Side-chain replacements in a minibinder against ribonuclease H

Target, bacterial ribonuclease H: MYILNQNVIEIYTDGSCHNNYNIGAWASILLVANKKTIFKGTVQNTTHNRMELLAVIKAIEFSNENYKHSLLKIYTDSQYVFRIPERMEKLKKNNFHTKKGIPLHNNDLVQILIRQIEENTIEFIKVKAHQKTESDNINYNTEVDKIARQAVRDVVKNTY

Starting binder: MLKMPKSTPKQVKLAKETGKKYSWQTKERIKKVKKELLKEISAKELKELASYFQKDENVEKYVKKKGLKPSDLKYMFRQRNILILVVQIL

Predicted structure:
Amino acid sequence: MYILNQNVIEIYTDGSCHNNYNIGAWASILLVANKKTIFKGTVQNTTHNRMELLAVIKAIEFSNENYKHSLLKIYTDSQYVFRIPERMEKLKKNNFHTKKGIPLHNNDLVQILIRQIEENTIEFIKVKAHQKTESDNINYNTEVDKIARQAVRDVVKNTY
Amino acid sequence: MLKMPKSTPKQVKLAKETGKKYSWQTKERIKKVKKELLKEISAKELKELASYFQKDENVEKYVKKKGLKPSDLKYMFRQRNILILVVQIL
Repeated sequence: MYILNQNVIEIYTDGSCHNNYNIGAWASILLVANKKTIFKGTVQNTTHNRMELLAVIKAIEFSNENYKHSLLKIYTDSQYVFRIPERMEKLKKNNFHTKKGIPLHNNDLVQILIRQIEENTIEFIKVKAHQKTESDNINYNTEVDKIARQAVRDVVKNTY
Repeated sequence: MLKMPKSTPKQVKLAKETGKKYSWQTKERIKKVKKELLKEISAKELKELASYFQKDENVEKYVKKKGLKPSDLKYMFRQRNILILVVQIL
């Protein structure tokens, strides 16, 4: 049990967005077969929830390109992302519109994620926000959060 | 070299339906799947199935031998992955 199963990919995701500048960043850490891969990107004119979605979407895209048929364990502290699978059948039934007939916020990314969920085997794991340990243990949820927040700060510094 | 596990028609049907039904999981859903599977096969048999099918080639051999359509391969890989999750909490 001490050798990672090459059929299992652990994915830690986070998004960050500067509310005043609307500059966002997404980050993902993928762990598979004793390899650690870090992805990140920045986006202008965006929101925090779009970055949370994008972090997951990008990680699944990479997994599909490199590790076909793998089980994806996705760690997120976003209640918004975590709740999408239970809502997905209702969203499809309503054609991704609200009760008042207005298109769902982020429906473009939500549709992509739902297709990815249907095409893969995914275990979603909700992580508590702001959980700290007093030990020096490595915490990939903390690391991915730091990467996303730093990417936002860097773009803001270089732009403003 | 592991031999292909024998499967009853019930076990094959359950595996295929589980694969079609459960594309996303939480701990609660995996616990429910575990309960259902243990009604049909033992924990020892579940571990043997997981060990055999963790190799992608064995999933492909099984699909071919049973005459399943190539389109069913996706669901059989999903079922294999769900089996991995169940075995992890035995």

All structures and binding changes were predicted by computer, not measured in the lab.

Candidate 1. In this binder, Q25M with E40L greatly boosted predicted binding over the starting design. Like the glutamine before it, loop residue Met25 made backbone hydrogen bonds to target Ile122 and Phe124 and lay against Glu123, whose carbon stem may suit a long nonpolar neighbour. Binder position 40, in helix 2, had no lasting target contact either way. Elsewhere, binder Thr26 met target Phe82, Ile30 met target Glu123, and Arg78 bonded to the backbone of target Asn120. Both replacements were kept, forming the current lead.

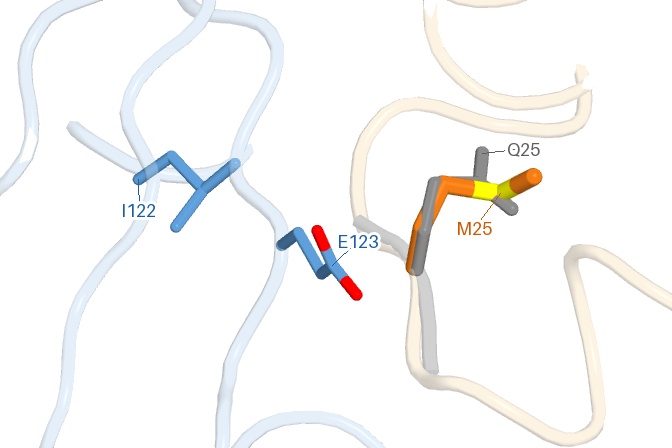
Q25M beside target Ile122 and Glu123, with the old side chain gray, the new one orange and target residues blue. Each close-up shows one of several predicted models, with close polar atoms joined by dashes; only those that persist from model to model count as bonds in the text.

Candidate 2. The interaction made by the I30V and R78Y variant lost much of its predicted strength against the current lead. Binder Ile30, in helix 2, had touched target Glu123, while Arg78, in helix 5, had rested on target Thr121 and hydrogen-bonded to the backbone of Glu118 and Asn120. The variant could not be placed reliably, so its contacts were unknown. Valine may have been too short, or tyrosine too bulky and rigid. Neither was kept.

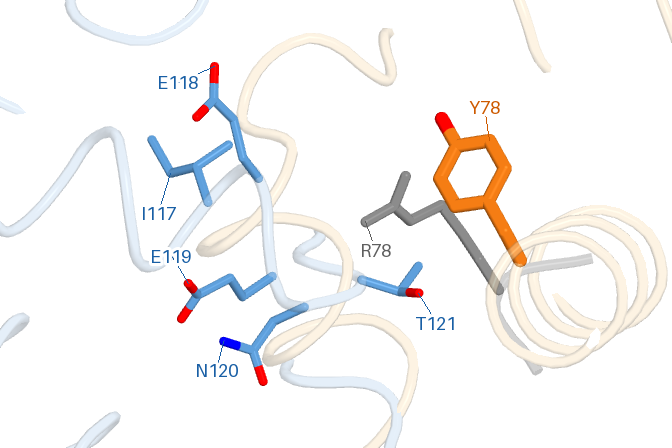
R78Y overlaid on the earlier pose, with target Ile117 through Thr121.

Candidate 3. When introduced into this binder, F77H and I84F severely impaired predicted binding. In helix 5 of the current lead, Phe77 leaned on target His69, and Ile84 only grazed target Asn7, Val8 and Leu71. No dependable binding arrangement emerged for the variant. Histidine perhaps offered too little nonpolar surface, or the new phenylalanine crowded the target, and both were dropped.

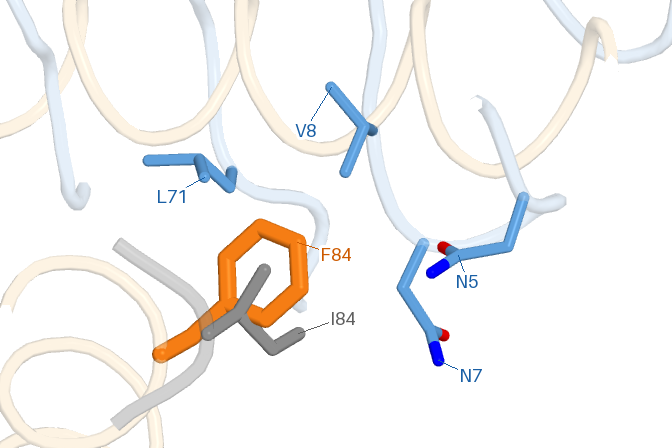
I84F overlaid on the earlier pose, with target Asn5, Asn7, Val8 and Leu71.

Candidate 4. Consider N81S with Q88L, which made predicted binding far worse. In binder helix 5, Asn81 had hydrogen-bonded to the backbone of target His69 while nestling against Leu71 and Thr121, and Gln88 had bonded to target Tyr2 and Lys73. Serine has less reach than asparagine, and a leucine side chain cannot form hydrogen bonds. Lost polar contacts were therefore plausible, though the variant's placement was uncertain. The current lead stood.

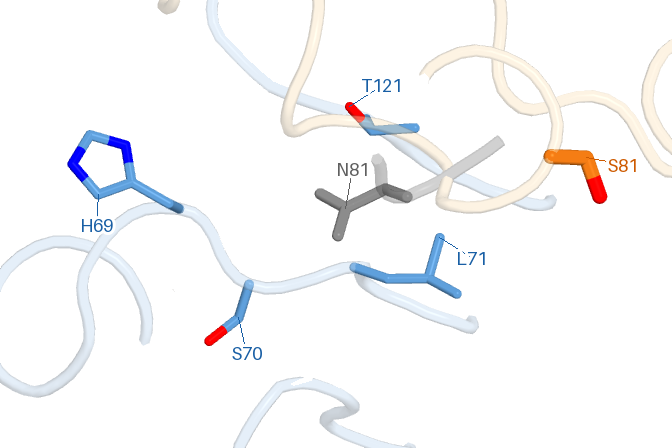
N81S overlaid on the earlier pose, with target His69, Ser70, Leu71 and Thr121.

Candidate 5. Predicted affinity after S23M and N81F stood far below that of the current lead. The binder shifted, and its loop residue 23 gave up a backbone hydrogen bond with target Ile122 to merely skim Glu119 and Thr121. Binder Phe81 held none of the asparagine's contacts, suggesting that the ring did not fit there. Binder Ile30 and Leu85 also left target Glu123, and Gln88 parted from target Lys73. The pair was discarded.

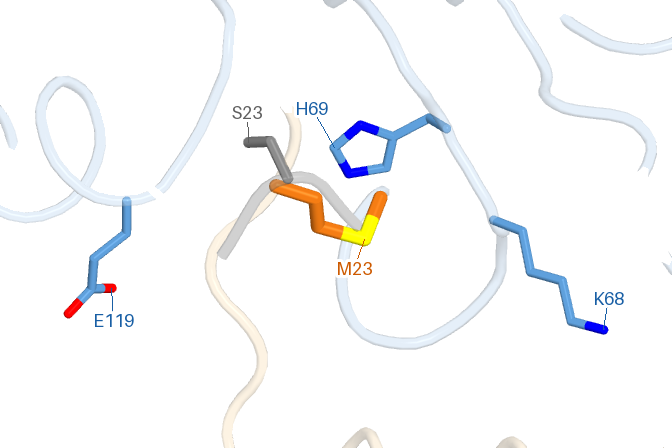
S23M, with the old binder overlaid on the new pose, near target Lys68, His69 and Glu119.

Candidate 6. G19A, together with S23I in the binding loop, favored predicted binding over the current lead. Binder residue 23 exchanged its backbone hydrogen bond with target Ile122 for packing against Ile117 and Glu118, while binder Trp24 lost touch with target Met88. Position 19, in binder helix 1, had no stable target contact before or after. Nonpolar packing by isoleucine was a likely benefit, although alanine may also have steadied its helix. Both were carried forward.

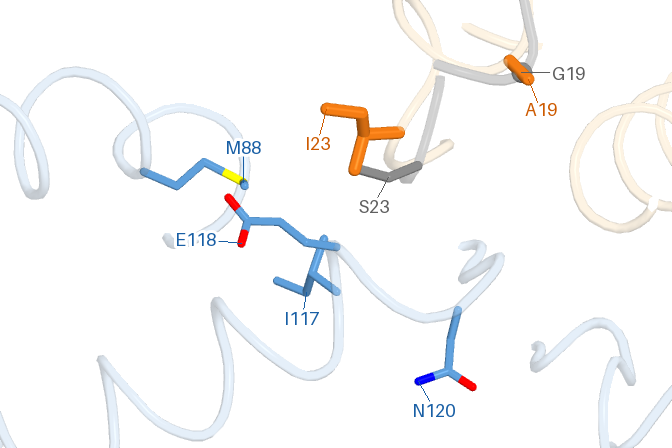
S23I and G19A, with target Met88, Ile117, Glu118 and Asn120.

Candidate 7. In this binder, I84A with L85I reduced predicted binding. In the current lead, both of these helix 5 residues rested on target Leu71, and Leu85 also reached target Glu123. Binder Ala84 made no lasting contact, Ile85 retained only Leu71, and Gln88 lost its bond to target Lys73. Thinner coverage of the target's strands probably contributed, and neither replacement was kept.

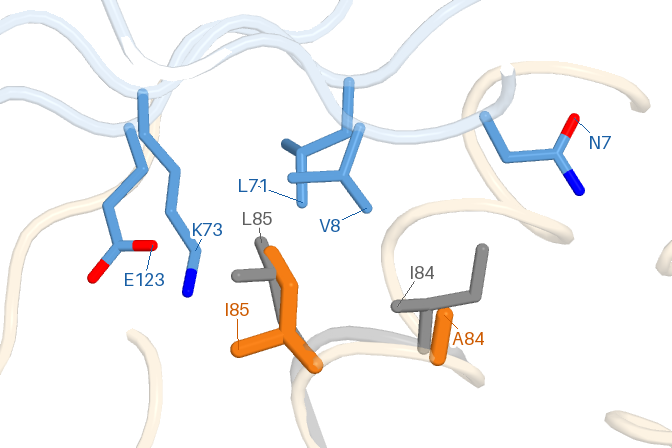
L85I and I84A, with target Asn7, Val8, Leu71, Lys73 and Glu123.

Candidate 8. The modelled interaction of the K74N and R80L variant was far weaker than that of the current lead. In binder helix 5, Lys74 had just brushed target Glu118, whereas Arg80 had hydrogen-bonded to the backbone of target His69. Leucine cannot supply such a side-chain bond, and asparagine removed a positive charge near a glutamate. Either might have mattered, but the complex was too uncertain to tell. Both were dropped.

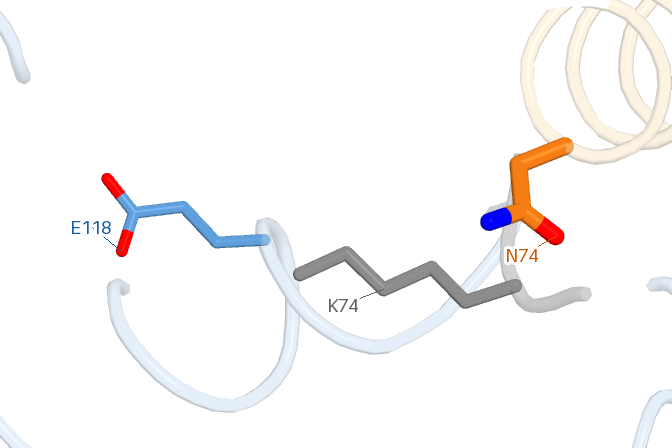
K74N overlaid on the earlier pose, with target Glu118.

Candidate 9. When introduced together, I30F and K74H sharply impaired computed binding. Binder Phe30 lost the isoleucine's contact with target Glu123, and binder residue 74 went from grazing target Glu118 to lying against Glu119. Binder Ile84 also moved from target Leu71 to Asn7. Trading a nonpolar partner for a polar one may have added to the cost, and the current lead was retained.

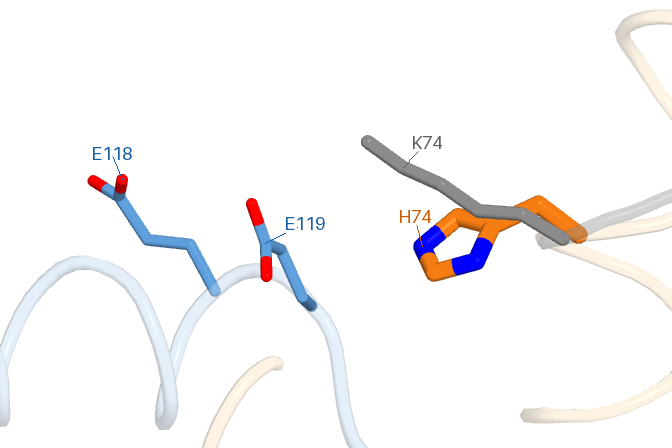
K74H beside target Glu118 and Glu119.

Candidate 10. Consider A15L with R78H, which improved predicted binding. Binder Arg78 had bonded to the target backbone at Glu118 and Asn120; His78 instead hydrogen-bonded to target Thr121 while staying packed against it. A compact polar ring may suit that threonine, which offers both a hydroxyl and a methyl group. Binder Ile84 gained contact with target Val8, although Gln88 lost its bond to target Lys73. Position 15, in binder helix 1, still had no regular target contact but could have helped indirectly. Both joined the current lead.

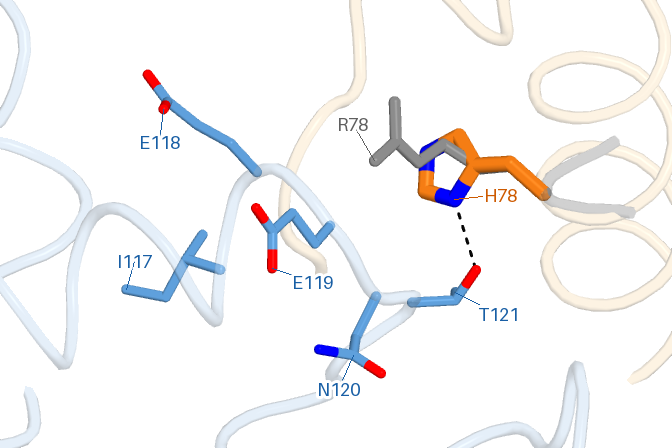
R78H beside target Ile117 through Thr121.

Candidate 11. Expected affinity after W24A and I84M fell far below that of the current lead. Trp24, in the binder's loop, had covered target Pro85, Glu86 and Ile117, and binder Ile84 had sat against target Val8 and Leu71. The variant found no convincing position on the target. Alanine could hardly replace tryptophan's broad surface, though the flexible methionine may have shared responsibility. Neither was kept.

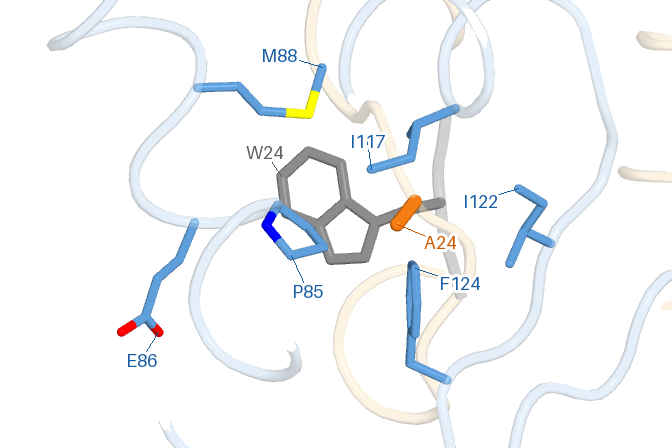
W24A with target Pro85, Glu86, Met88, Ile117, Ile122 and Phe124.

Candidate 12. T26L and N81Y, within the binding region, strongly disfavored predicted binding. In the current lead, loop residue Thr26 touched target Phe82, while Asn81 bonded to the target's His69 backbone and to Thr121, and also lay against Leu71. The new contacts could not be established. Tyrosine, like phenylalanine earlier, may have been too large for the asparagine's place, but the effect of leucine could not be separated. Both were discarded.

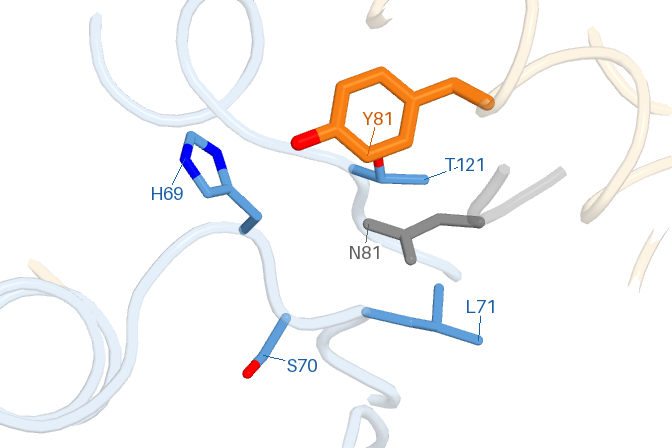
N81Y overlaid on the earlier pose, with target His69, Ser70, Leu71 and Thr121.

Candidate 13. In this binder, Q54N with F77Y lowered predicted binding. Asn54, in binder helix 3, kept the backbone hydrogen bond to target Asn7 and added side-chain bonds to Asn5 and Asn7. Binder Tyr77 still leaned on target His69, and Gln88 regained its bond to target Lys73. However, binder Asn81 lost its bond to target Thr121, and Ile84 left target Val8. Those contacts were perhaps worth more than the added bonds, and the current lead stood.

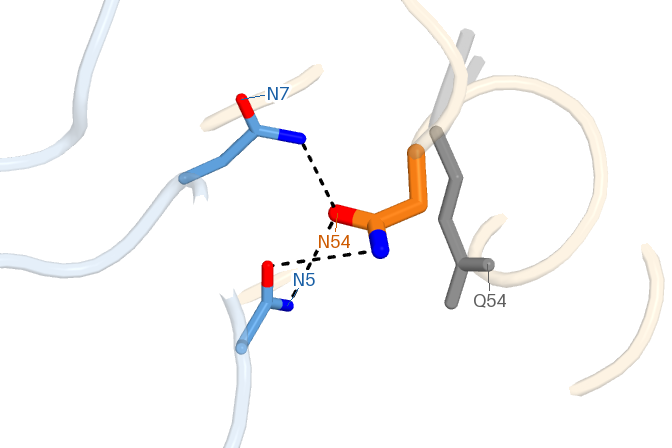
Q54N beside target Asn5 and Asn7.

Candidate 14. The interaction made by the I23A and T26D variant was predicted to be much weaker than the current lead's. Binder Ile23 had rested on target Ile117 and Glu118, and Thr26 on target Phe82. No trustworthy complex emerged. Alanine presumably gave up useful packing, while aspartate would have set a negative charge beside an aromatic ring on an already acidic surface. Neither was kept.

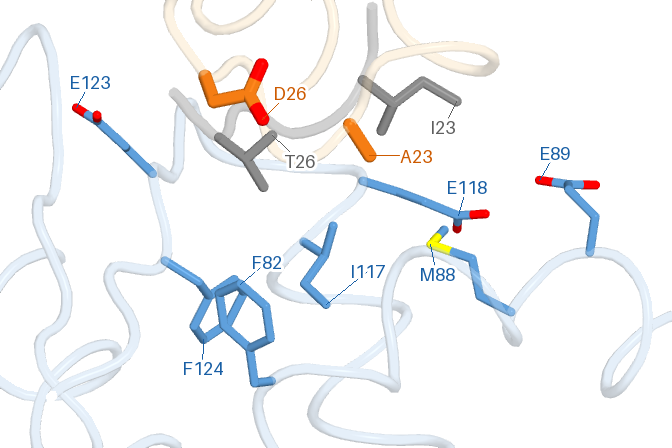
I23A and T26D, with target residues including Phe82, Ile117, Glu118 and Glu123.

Candidate 15. When introduced into this binder, M25A and I84V greatly impaired modelled binding. Binder Ala25 preserved the backbone bonds to target Ile122 and Phe124 and the contact with Glu123. Binder Val84 held target Leu71 but no longer reached Val8, and binder Ile30 left target Glu123. Shorter side chains may have loosened the fit, but these modest changes did not fully explain so large a loss. Both were dropped.

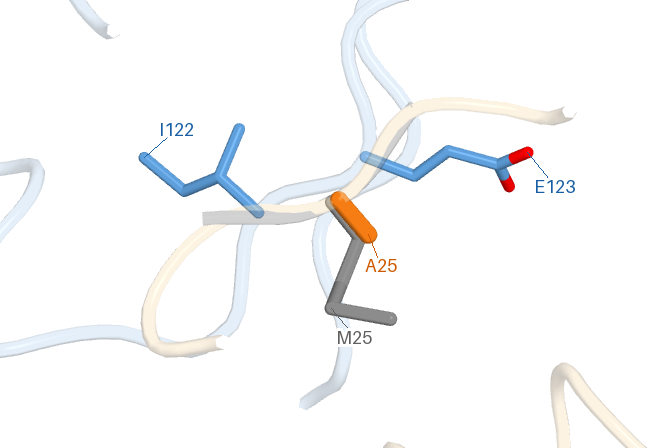
M25A beside target Ile122 and Glu123.

Candidate 16. Consider D56A with L85F, which left predicted binding far worse than the current lead's. Asp56, in binder helix 4, had made only glancing contact with target His69, whereas binder Leu85 had fitted against target Leu71 and Glu123. The variant's placement was unresolved. Phenylalanine may have crowded those strands, though losing the aspartate could also have mattered. Neither was carried forward.

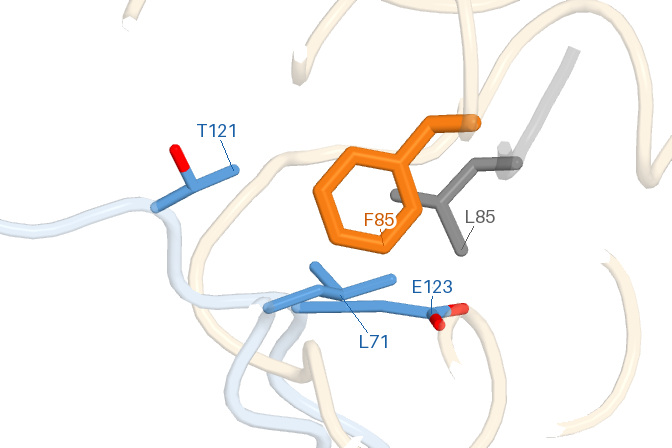
L85F overlaid on the earlier pose, with target Leu71, Thr121 and Glu123.

The best design overall was candidate 10, carrying A15L, G19A, S23I, Q25M, E40L and R78H. It was predicted to bind far better than the starting design, with a confidently modelled interface.

Final binder: MLKMPKSTPKQVKLLKETAKKYIWMTKERIKKVKKELLKLISAKELKELASYFQKDENVEKYVKKKGLKPSDLKYMFHQRNILILVVQIL

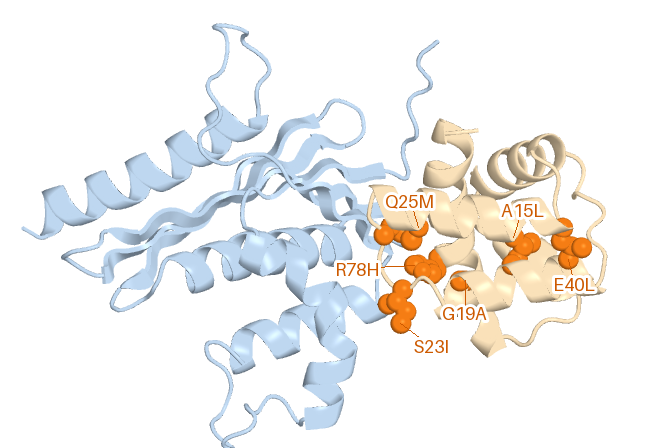
The whole final complex, with the target pale blue, the binder pale orange and side chains that differ from the start as orange spheres.

The predictions favored a binder that held this target through a loop and helix 5. In the loop, they favored sizeable nonpolar side chains: Ile23 against target Ile117 and Glu118, Trp24 across target Pro85, Glu86 and Ile117, and Met25 against target Glu123, with its backbone paired to that strand. Binder Thr26 on target Phe82, Ile30 on target Glu123 and Gln54 at target Asn7 added further contact.

Along helix 5, they favored compact hydrogen-bonding residues, His78 and Asn81, near target Thr121, with the aromatic Phe77 and the hydrogen-bond donor Arg80 at target His69. The binder's aliphatic Ile84 and Leu85 covered target Val8, Leu71 and Glu123.

Because replacements always came in pairs, each preference remained an inference. The predictions argued against alanine at binder positions 23 to 25, leucine or aspartate at 26, tyrosine at 78, serine or large rings at 81, and reshaping the side chains at 30, 84 or 85. Overall, they favored close packing around well-placed hydrogen bonds over extra polar contacts gained at the expense of that fit.